# Minibinder variants against a CdiI immunity protein domain-containing protein

The target was a CdiI immunity protein domain-containing protein from Erwiniaceae.

Target sequence: MDKININELDSMIYVYFGPNYTDFEPGHEIEPKIEAWLSWAGKGNKYALVDDIDLFLSECEDVEEDFAERYKGAFVPKLWGTTALEFLQLVRDRTVQSVKTL

Starting binder sequence: MSELEMLIAEAYYLLERVKSKIKRENFKWLLDSMVEAVAQNPKNPVIREIYKNDLERLIKVLRKEVAQ

A model of the two together, with the target as the first chain:
């Protein structure tokens, strides 16, 4: 699990959801941060993110436990009112929708 | 030196100057992972463009961290 290359997902989580209490971008709501990523991302980044999410979901044994182990120092979905699966599905769906409008 | 390699070098330069140990360790993990992916796909222009974009963004983040 921790050996898979999902660099785009890791980078999105780490940059936008941060490892700590405060970041420079205001707000603790998931959807505005997803929209900020989508506004920045090129087409290649969007395809890479979708592929990374699919790879993570295909390789994990337990989505919640594996996500928590990988991102425990950066992003804890429960503290944001969501689950890892719900979060990943939301990000994936929004990214696919964004690619369709490019 | 390619533009991508110049971005990698600048990212490592800024990384050493990030004051927070926790943030520095986390950004190093991300940067090392990007470098490995590029090294495994050295001639793939699509992969190189993806990481060029990611590195430009990472550099902006690192510059903000260093300025604090």
């Amino acid at each position: 699990m921790d050996k898979i290359n999902i660099n785009e997902l890791d980078s999105m989580i780490y940059v936008y959801f941060g490892p700590n209490y405060t970041d420079f971008e205001p707000g603790h709501e998931i959807e505005p941060k997803i929209e900020a990523w989508l506004s920045w991302a090129g087409k290649g980044n969007k395809y890479a993110l979708v592929d990374d999410i699919d790879l993570f979901l295909s390789e994990c044994e337990d989505v919640e436990e594996d996500f928590a182990e990988r991102y425990k120092g950066a992003f804890v979905p429960k503290l944001w009112g969501t689950t890892a699966l719900e979060f990943l599905q939301l990000v994936r769906d929004r990214t696919v929708q964004s690619v369709k409008t490019l | 030196m390619s533009e991508l390699e110049m971005l990698i070098a600048e990212a490592y330069y800024l990384l050493e100057r990030v004051k927070s140990k926790i943030k520095r360790e986390n950004f190093k993990w991300l940067l090392d992972s990007m470098v490995e992916a590029v090294a495994q796909n050295p001639k793939n222009p699509v992969i190189r463009e993806i990481y060029k974009n990611d590195l430009e963004r990472l550099i902006k983040v690192l510059r903000k961290e260093v300025a604090q």

All structures and rankings here came from computed predictions, and none was measured.

## The target-facing sides of helices 2 and 3

The first candidate, W29K with R57M, ranked level with the starting design, which was retained. In binder helix 2, lysine gave up the tryptophan's contact with target D10. In helix 3, methionine lost the arginine's hydrogen bond to target S11 and contact with V15, but lay against the target's aromatic Y16, F24 and W40.

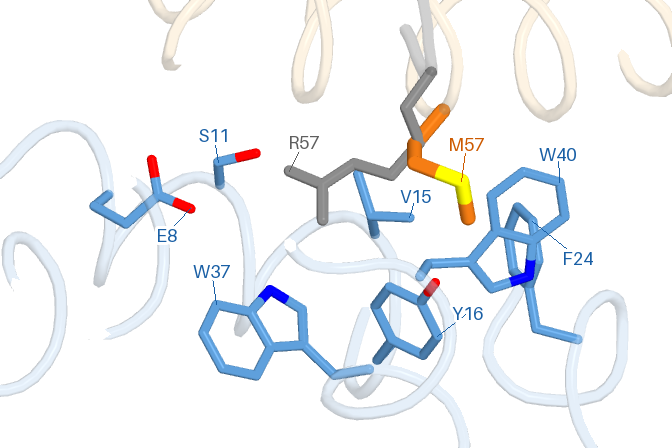
R57M is shown near target S11, Y16, F24 and W40, with the old side chain gray, the new one orange and target residues blue. The close-ups each come from a single predicted structure, whose polar contacts are dashed; some don't hold up in repeat predictions, and the text doesn't count them.

Combining N26K, M34S and R57V gave a far lower rank than the start. Binder N26 had rested against target Y14, M34 had grazed target N7 and S11, and R57 had reached target S11, V15, Y16 and W40. The candidate could not be placed reliably, so its new contacts were unknown.

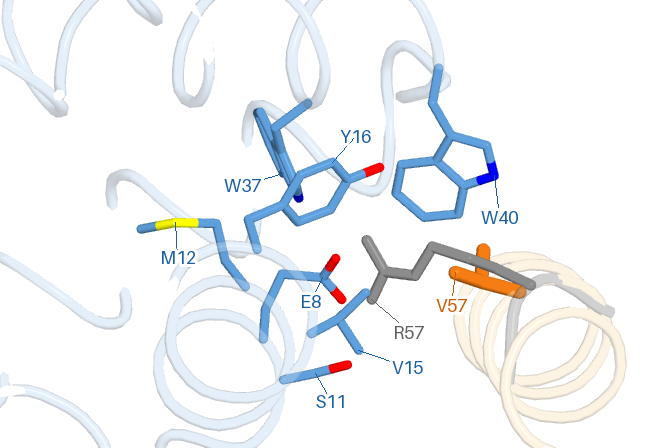
R57V is overlaid on the earlier design's pose, beside target S11, V15, Y16 and W40.

I22M with L30R also ranked far lower. Binder I22 had made no consistent contact, whereas L30 had sat against target D10, S11 and Y14. No dependable arrangement was predicted. A long, charged arginine may have fitted the leucine's site poorly, although that change was not tested alone.

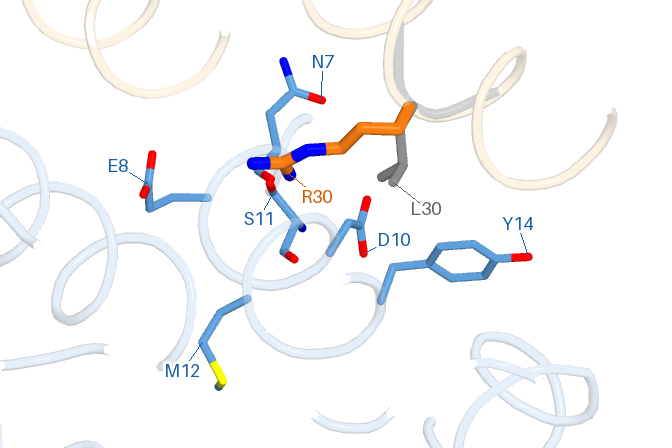
L30R is superimposed on the earlier design's pose, near target D10, S11 and Y14.

The candidate carrying N26M, D54I and K64R ranked lower than the start, and its placement was uncertain. Binder N26 had contacted target Y14, and K64 had only brushed target F24. Isoleucine could not supply the hydrogen bond from binder D54 to target N45, one possible reason for the decline.

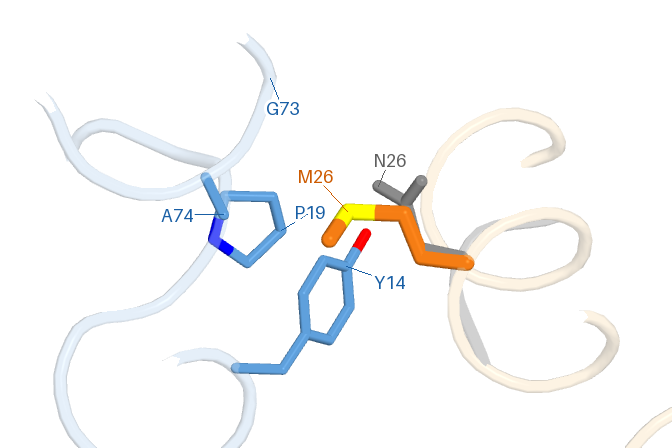
N26M is laid onto the earlier design's pose, beside target Y14, P19 and G73.

Together, M6R, W29A and R57Q left the rank essentially unchanged and were not kept. Position 6 in helix 1 made no stable contact either way, and alanine at 29 lost the packing against target D10. Binder Q57 hydrogen-bonded to target Y16 and touched V15, F24 and W40. Elsewhere, new contacts with target N7 and N20 may have offset any losses.

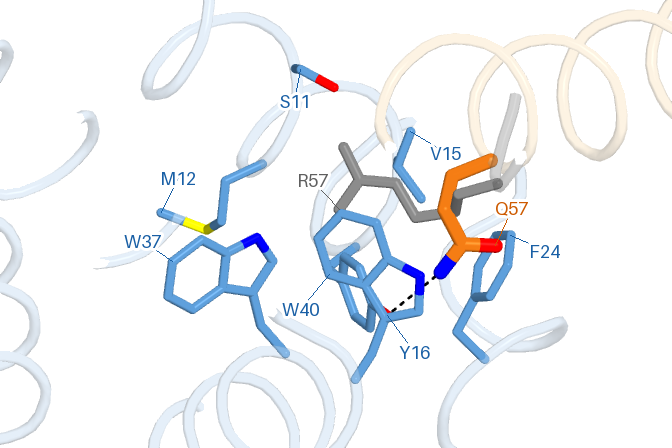
R57Q appears with target V15, Y16, F24 and W40.

N53D paired with R57M ranked lower than the start and yielded no trustworthy model of the complex. Binder N53 had leaned on target W40 and hydrogen-bonded to N45. Because R57M had been tolerated alongside W29K, the likelier cause was the new negative charge next to binder D54, itself close to target E8.

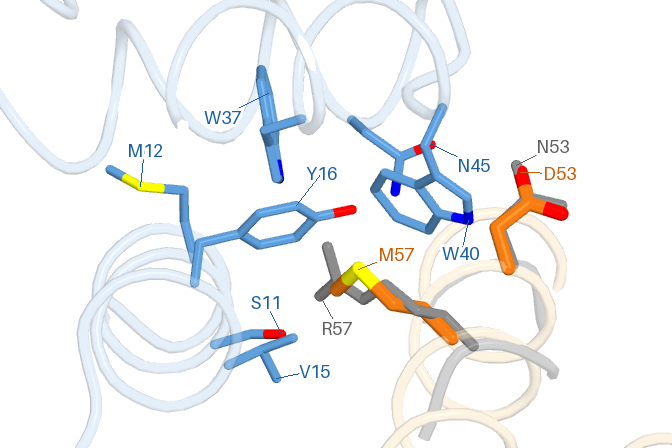
R57M and N53D are drawn with target S11, Y16, W40 and N45.

## The target's aromatic patch and N-terminal region

The single change K60F ranked far higher than the start and became the best design so far. The lysine in helix 3 had made no lasting contact, while phenylalanine packed against target D23, F24 and W40, probably covering exposed aromatic surface. Binder R57 gained a salt bridge to target E8 and V61 reached target N20, although N53 left target W40 and R57 left target V15.

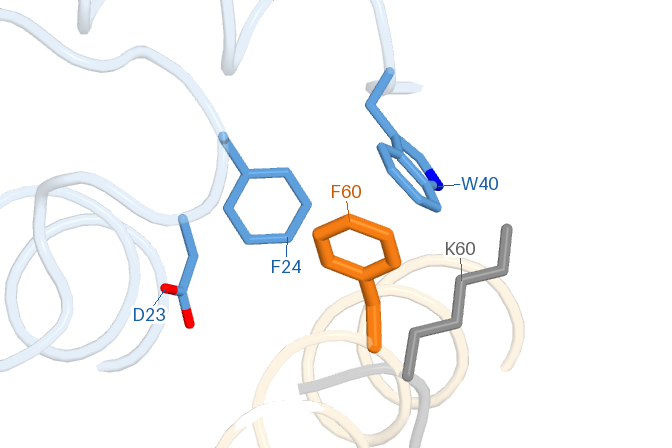
K60F is shown beside target D23, F24 and W40.

Adding S33K, A37D and R57A raised the rank again, and all three were carried forward. Binder K33 kept the backbone hydrogen bond to target N7, packed against it and formed a salt bridge with target D10, despite the nearby positive R70. Binder D37 hydrogen-bonded to target N5, where alanine had only grazed N7. A57 retained target F24 and W40 but surrendered the arginine's other contacts, including its salt bridge. The new polar pairings may have outweighed that loss.

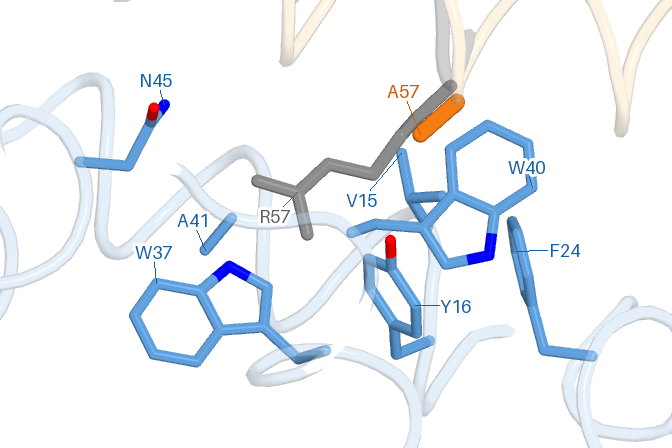
R57A is displayed among target Y16, F24, W37, W40 and A41.

I50Q with K64Y ranked about the same as the best design so far and was set aside. Binder Q50 kept the backbone hydrogen bond to target N45 and exchanged packing against G44 for a hydrogen bond to E8. Tyrosine at 64 lost the lysine's contact with target D23 and found no steady replacement.

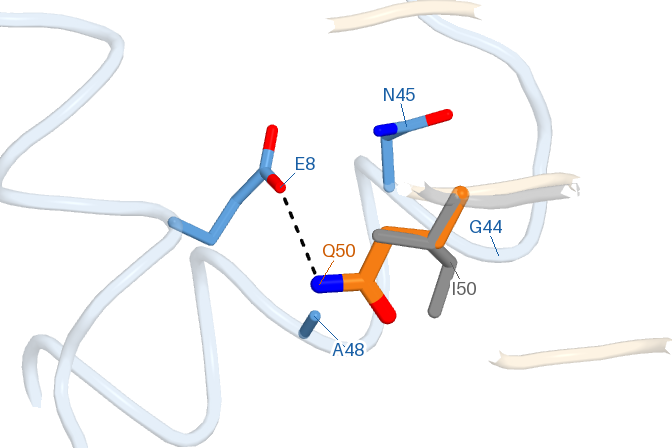
I50Q is shown with target E8, G44, N45 and A48.

A far lower rank followed Y51L, A57I and V61Y. Leucine lost the hydrogen bond and packing that binder Y51 had made with target N7. Binder I57 kept target W40 but not F24, and Y61 traded target N20 for V15 while staying against F24. Either the missing polar contact or added bulk at the aromatic patch could have been responsible.

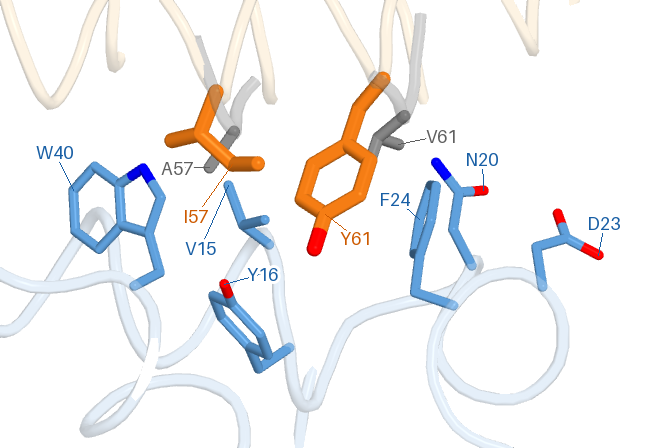
V61Y and A57I appear near target V15, N20, F24 and W40.

E56K combined with K64G ranked higher and became the best design so far. Binder position 56 only skimmed target W40 before and after, and glycine replaced packing against target D23 with glancing contact at Y21 and T22. Neither site explained the gain. A small repositioning may have helped, since binder K23 now hydrogen-bonded to the backbone of target P19, A57 reached target Y16 and L58 met target V15, although contacts from binder F60 to target D23 and from E65 to target N20 lapsed in part or entirely.

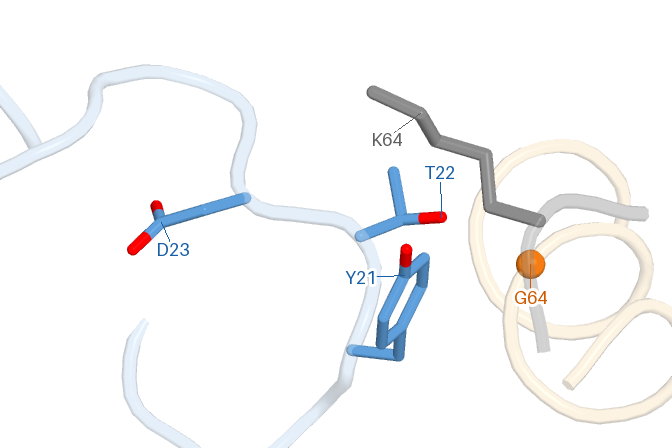
K64G is drawn beside target Y21, T22 and D23.

With K33E, D37N and L58I, the candidate ranked far lower. Charge reversal at binder position 33 gave a salt bridge with target R70 but placed an acid beside target D10. Binder N37 still hydrogen-bonded to target N5, and I58 still touched target V15. This suggested that D10 was the more useful salt-bridge partner, though the changes were not separated.

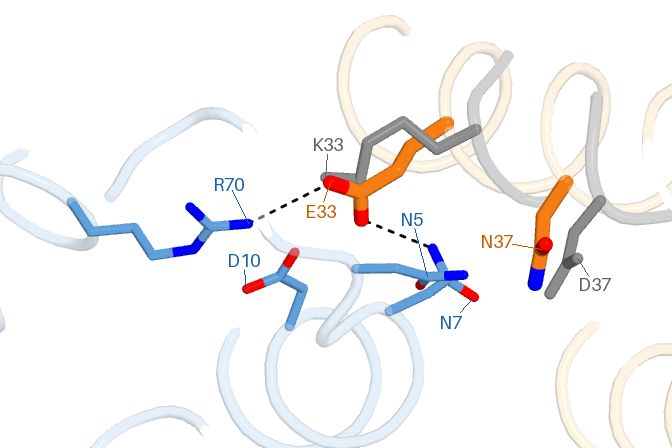
K33E and D37N are shown with target N5, N7, D10 and R70.

On its own, A57F ranked far below the best design so far. The ring kept the alanine's contacts with target Y16, F24 and W40 and added V15. However, binder L58 lost target V15, F60 lost target T22, and K23 lost its bond to target P19. A rigid, bulky ring may have kept the surrounding residues from seating closely.

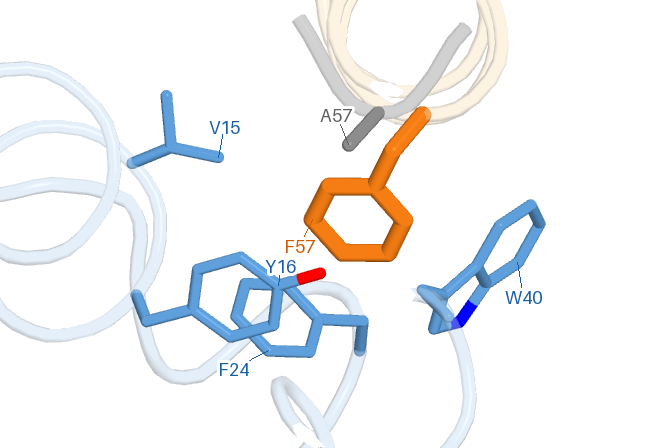
A57F is displayed among target V15, Y16, F24 and W40.

## Polar contacts and the edges of the interface

D54H in helix 3 produced a far lower rank. Aspartate had hydrogen-bonded to target N45 while lying near the like-charged E8, whereas histidine bonded to and packed against target E8. Relieving the apparent repulsion seemingly did not make up for losing the N45 bond, along with contacts at target P19, Y16 and V15.

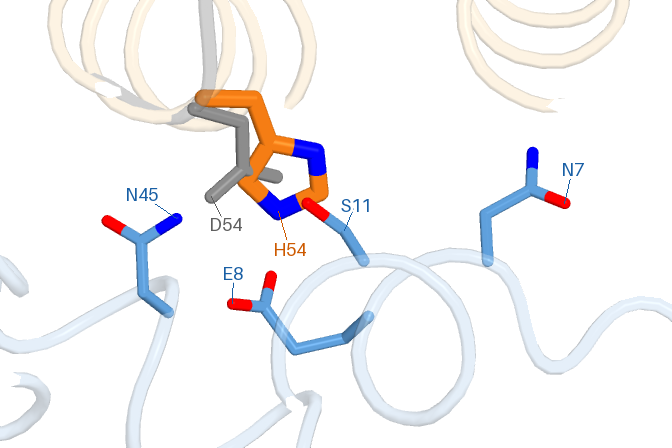
D54H is shown near target N7, E8, S11 and N45.

The combination of E36D, D37M and E65R likewise ranked far lower. Binder position 36 stayed out of steady contact, and M37 lost the hydrogen bond to target N5. Binder R65 gained a hydrogen bond to target N20 and a salt bridge with D23, but gave up the glutamate's bond to the backbone of target Y21. The lost bonds may have mattered more than the new ones.

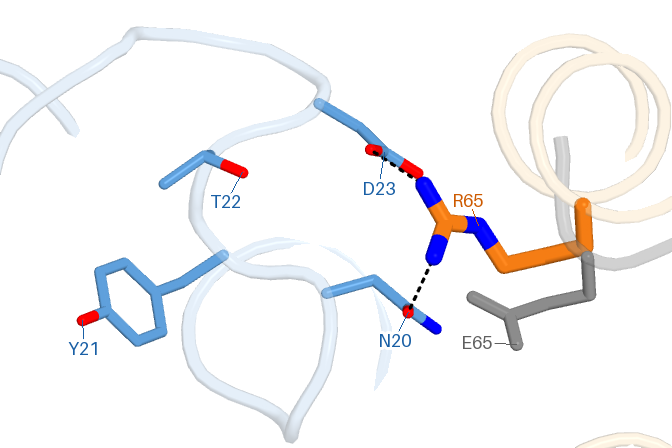
E65R appears with target N20, Y21, T22 and D23.

D37R alone ranked lower than the best design so far. Arginine only brushed target N5 and N7, where aspartate had hydrogen-bonded to N5, and contacts with target Y16 and V15 were also lost. The short acidic side chain appeared better placed to accept a bond from the target asparagine.

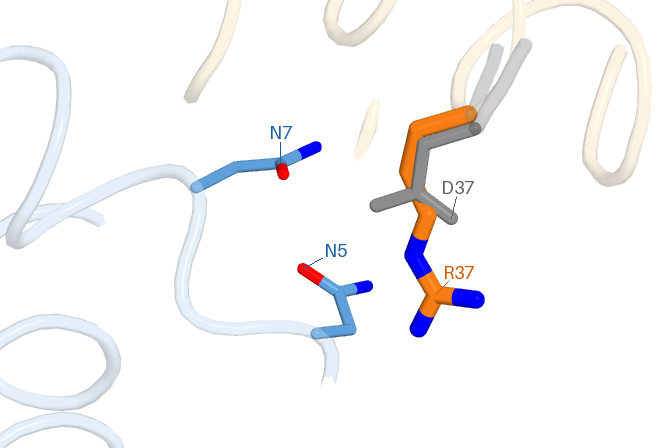
D37R is drawn next to target N5 and N7.

F27W with I50N made no appreciable difference to the rank and was not adopted. Binder W27 settled against target N20, which phenylalanine had scarcely reached. Binder N50 preserved the isoleucine's contacts and added hydrogen bonds to the backbone of target G44 and N45. As with glutamine earlier, extra polar contacts from position 50 came with no net gain.

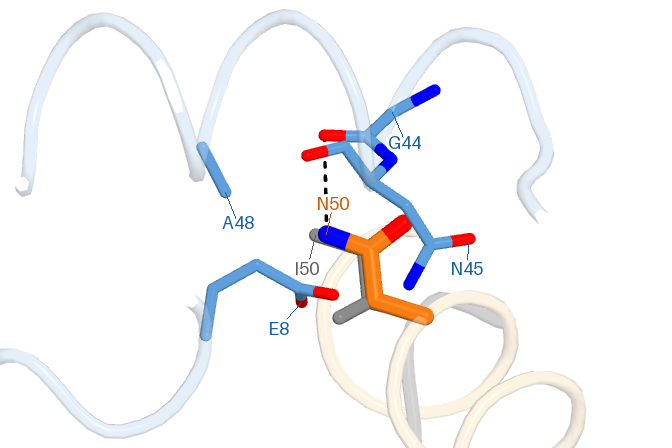
I50N is shown beside target E8, G44, N45 and A48.

The K33G candidate ranked lower. Glycine retained the backbone hydrogen bond to target N7 but lost the packing against it and the salt bridge with target D10. This supported a contribution from the lysine side chain, although glycine's tendency to weaken helices could also have played a part.

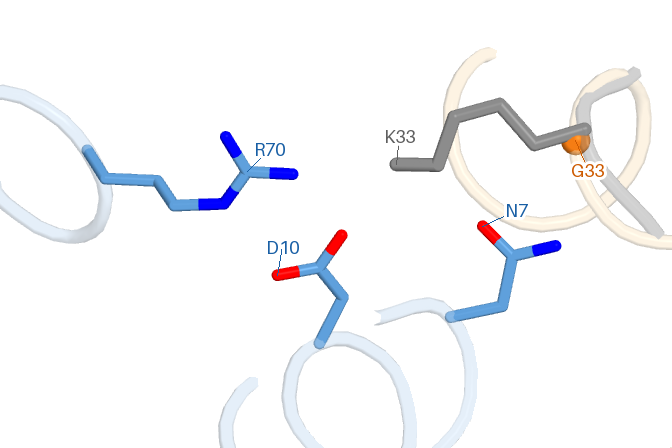
K33G is displayed with target N7, D10 and R70.

K23V, E36Y and D54Q together ranked lower than the best design so far. Binder V23 lost the hydrogen bond to the backbone of target P19, and Y36 found no steady partner. Binder Q54 bonded to target E8 and touched S11 but, like histidine, abandoned target N45. Either lost bond could have contributed.

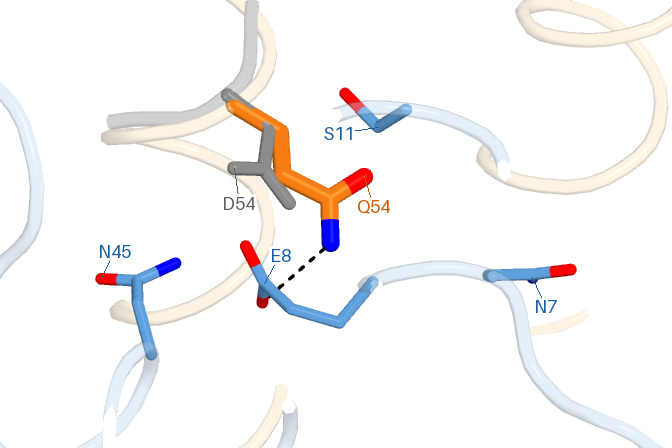
D54Q appears near target N7, E8, S11 and N45.

## The interface as a whole

The best design overall carried S33K, A37D, E56K, R57A, K60F and K64G. It ranked far higher than the start, and its interface was predicted with confidence.

Final binder sequence: MSELEMLIAEAYYLLERVKSKIKRENFKWLLDKMVEDVAQNPKNPVIREIYKNDLKALIFVLRGEVAQ

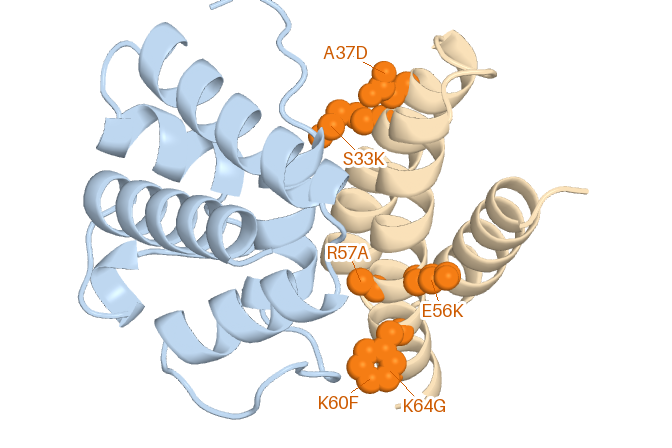
The whole final complex is shown with the target pale blue, the binder pale orange and side chains that differ from the start as orange spheres.

The predictions favored a binder that covered the target's aromatic patch from helix 3. The clearest gain came from phenylalanine at binder position 60, against target F24 and W40. Around it, compact nonpolar A57, L58 and V61 extended the packing to target V15, Y16 and N20. Position 57 tolerated flexible methionine or glutamine in early combinations, but phenylalanine was strongly disfavored, as were combinations containing valine or isoleucine there.

Along helix 2, the favored arrangement placed leucine at 30 against target D10 and S11, lysine at 33 opposite target D10, and aspartate at 37 beside target N5. It also kept binder N26 against target Y14, along with hydrogen bonds from binder Y51 to target N7, from binder N53 and D54 to target N45, and from binder K23 and E65 to the target's loop backbone. Binder positions 29 and 50 appeared more permissive.

The predictions argued against glycine at binder position 33, arginine at 37 and histidine at 54. Less directly, because other changes accompanied them, they also disfavored arginine at 30, acids at 33 or 53, and leucine at 51. Added local contacts did not improve predicted binding when they came with too much bulk at 57 or cost position 54 its bond to target N45.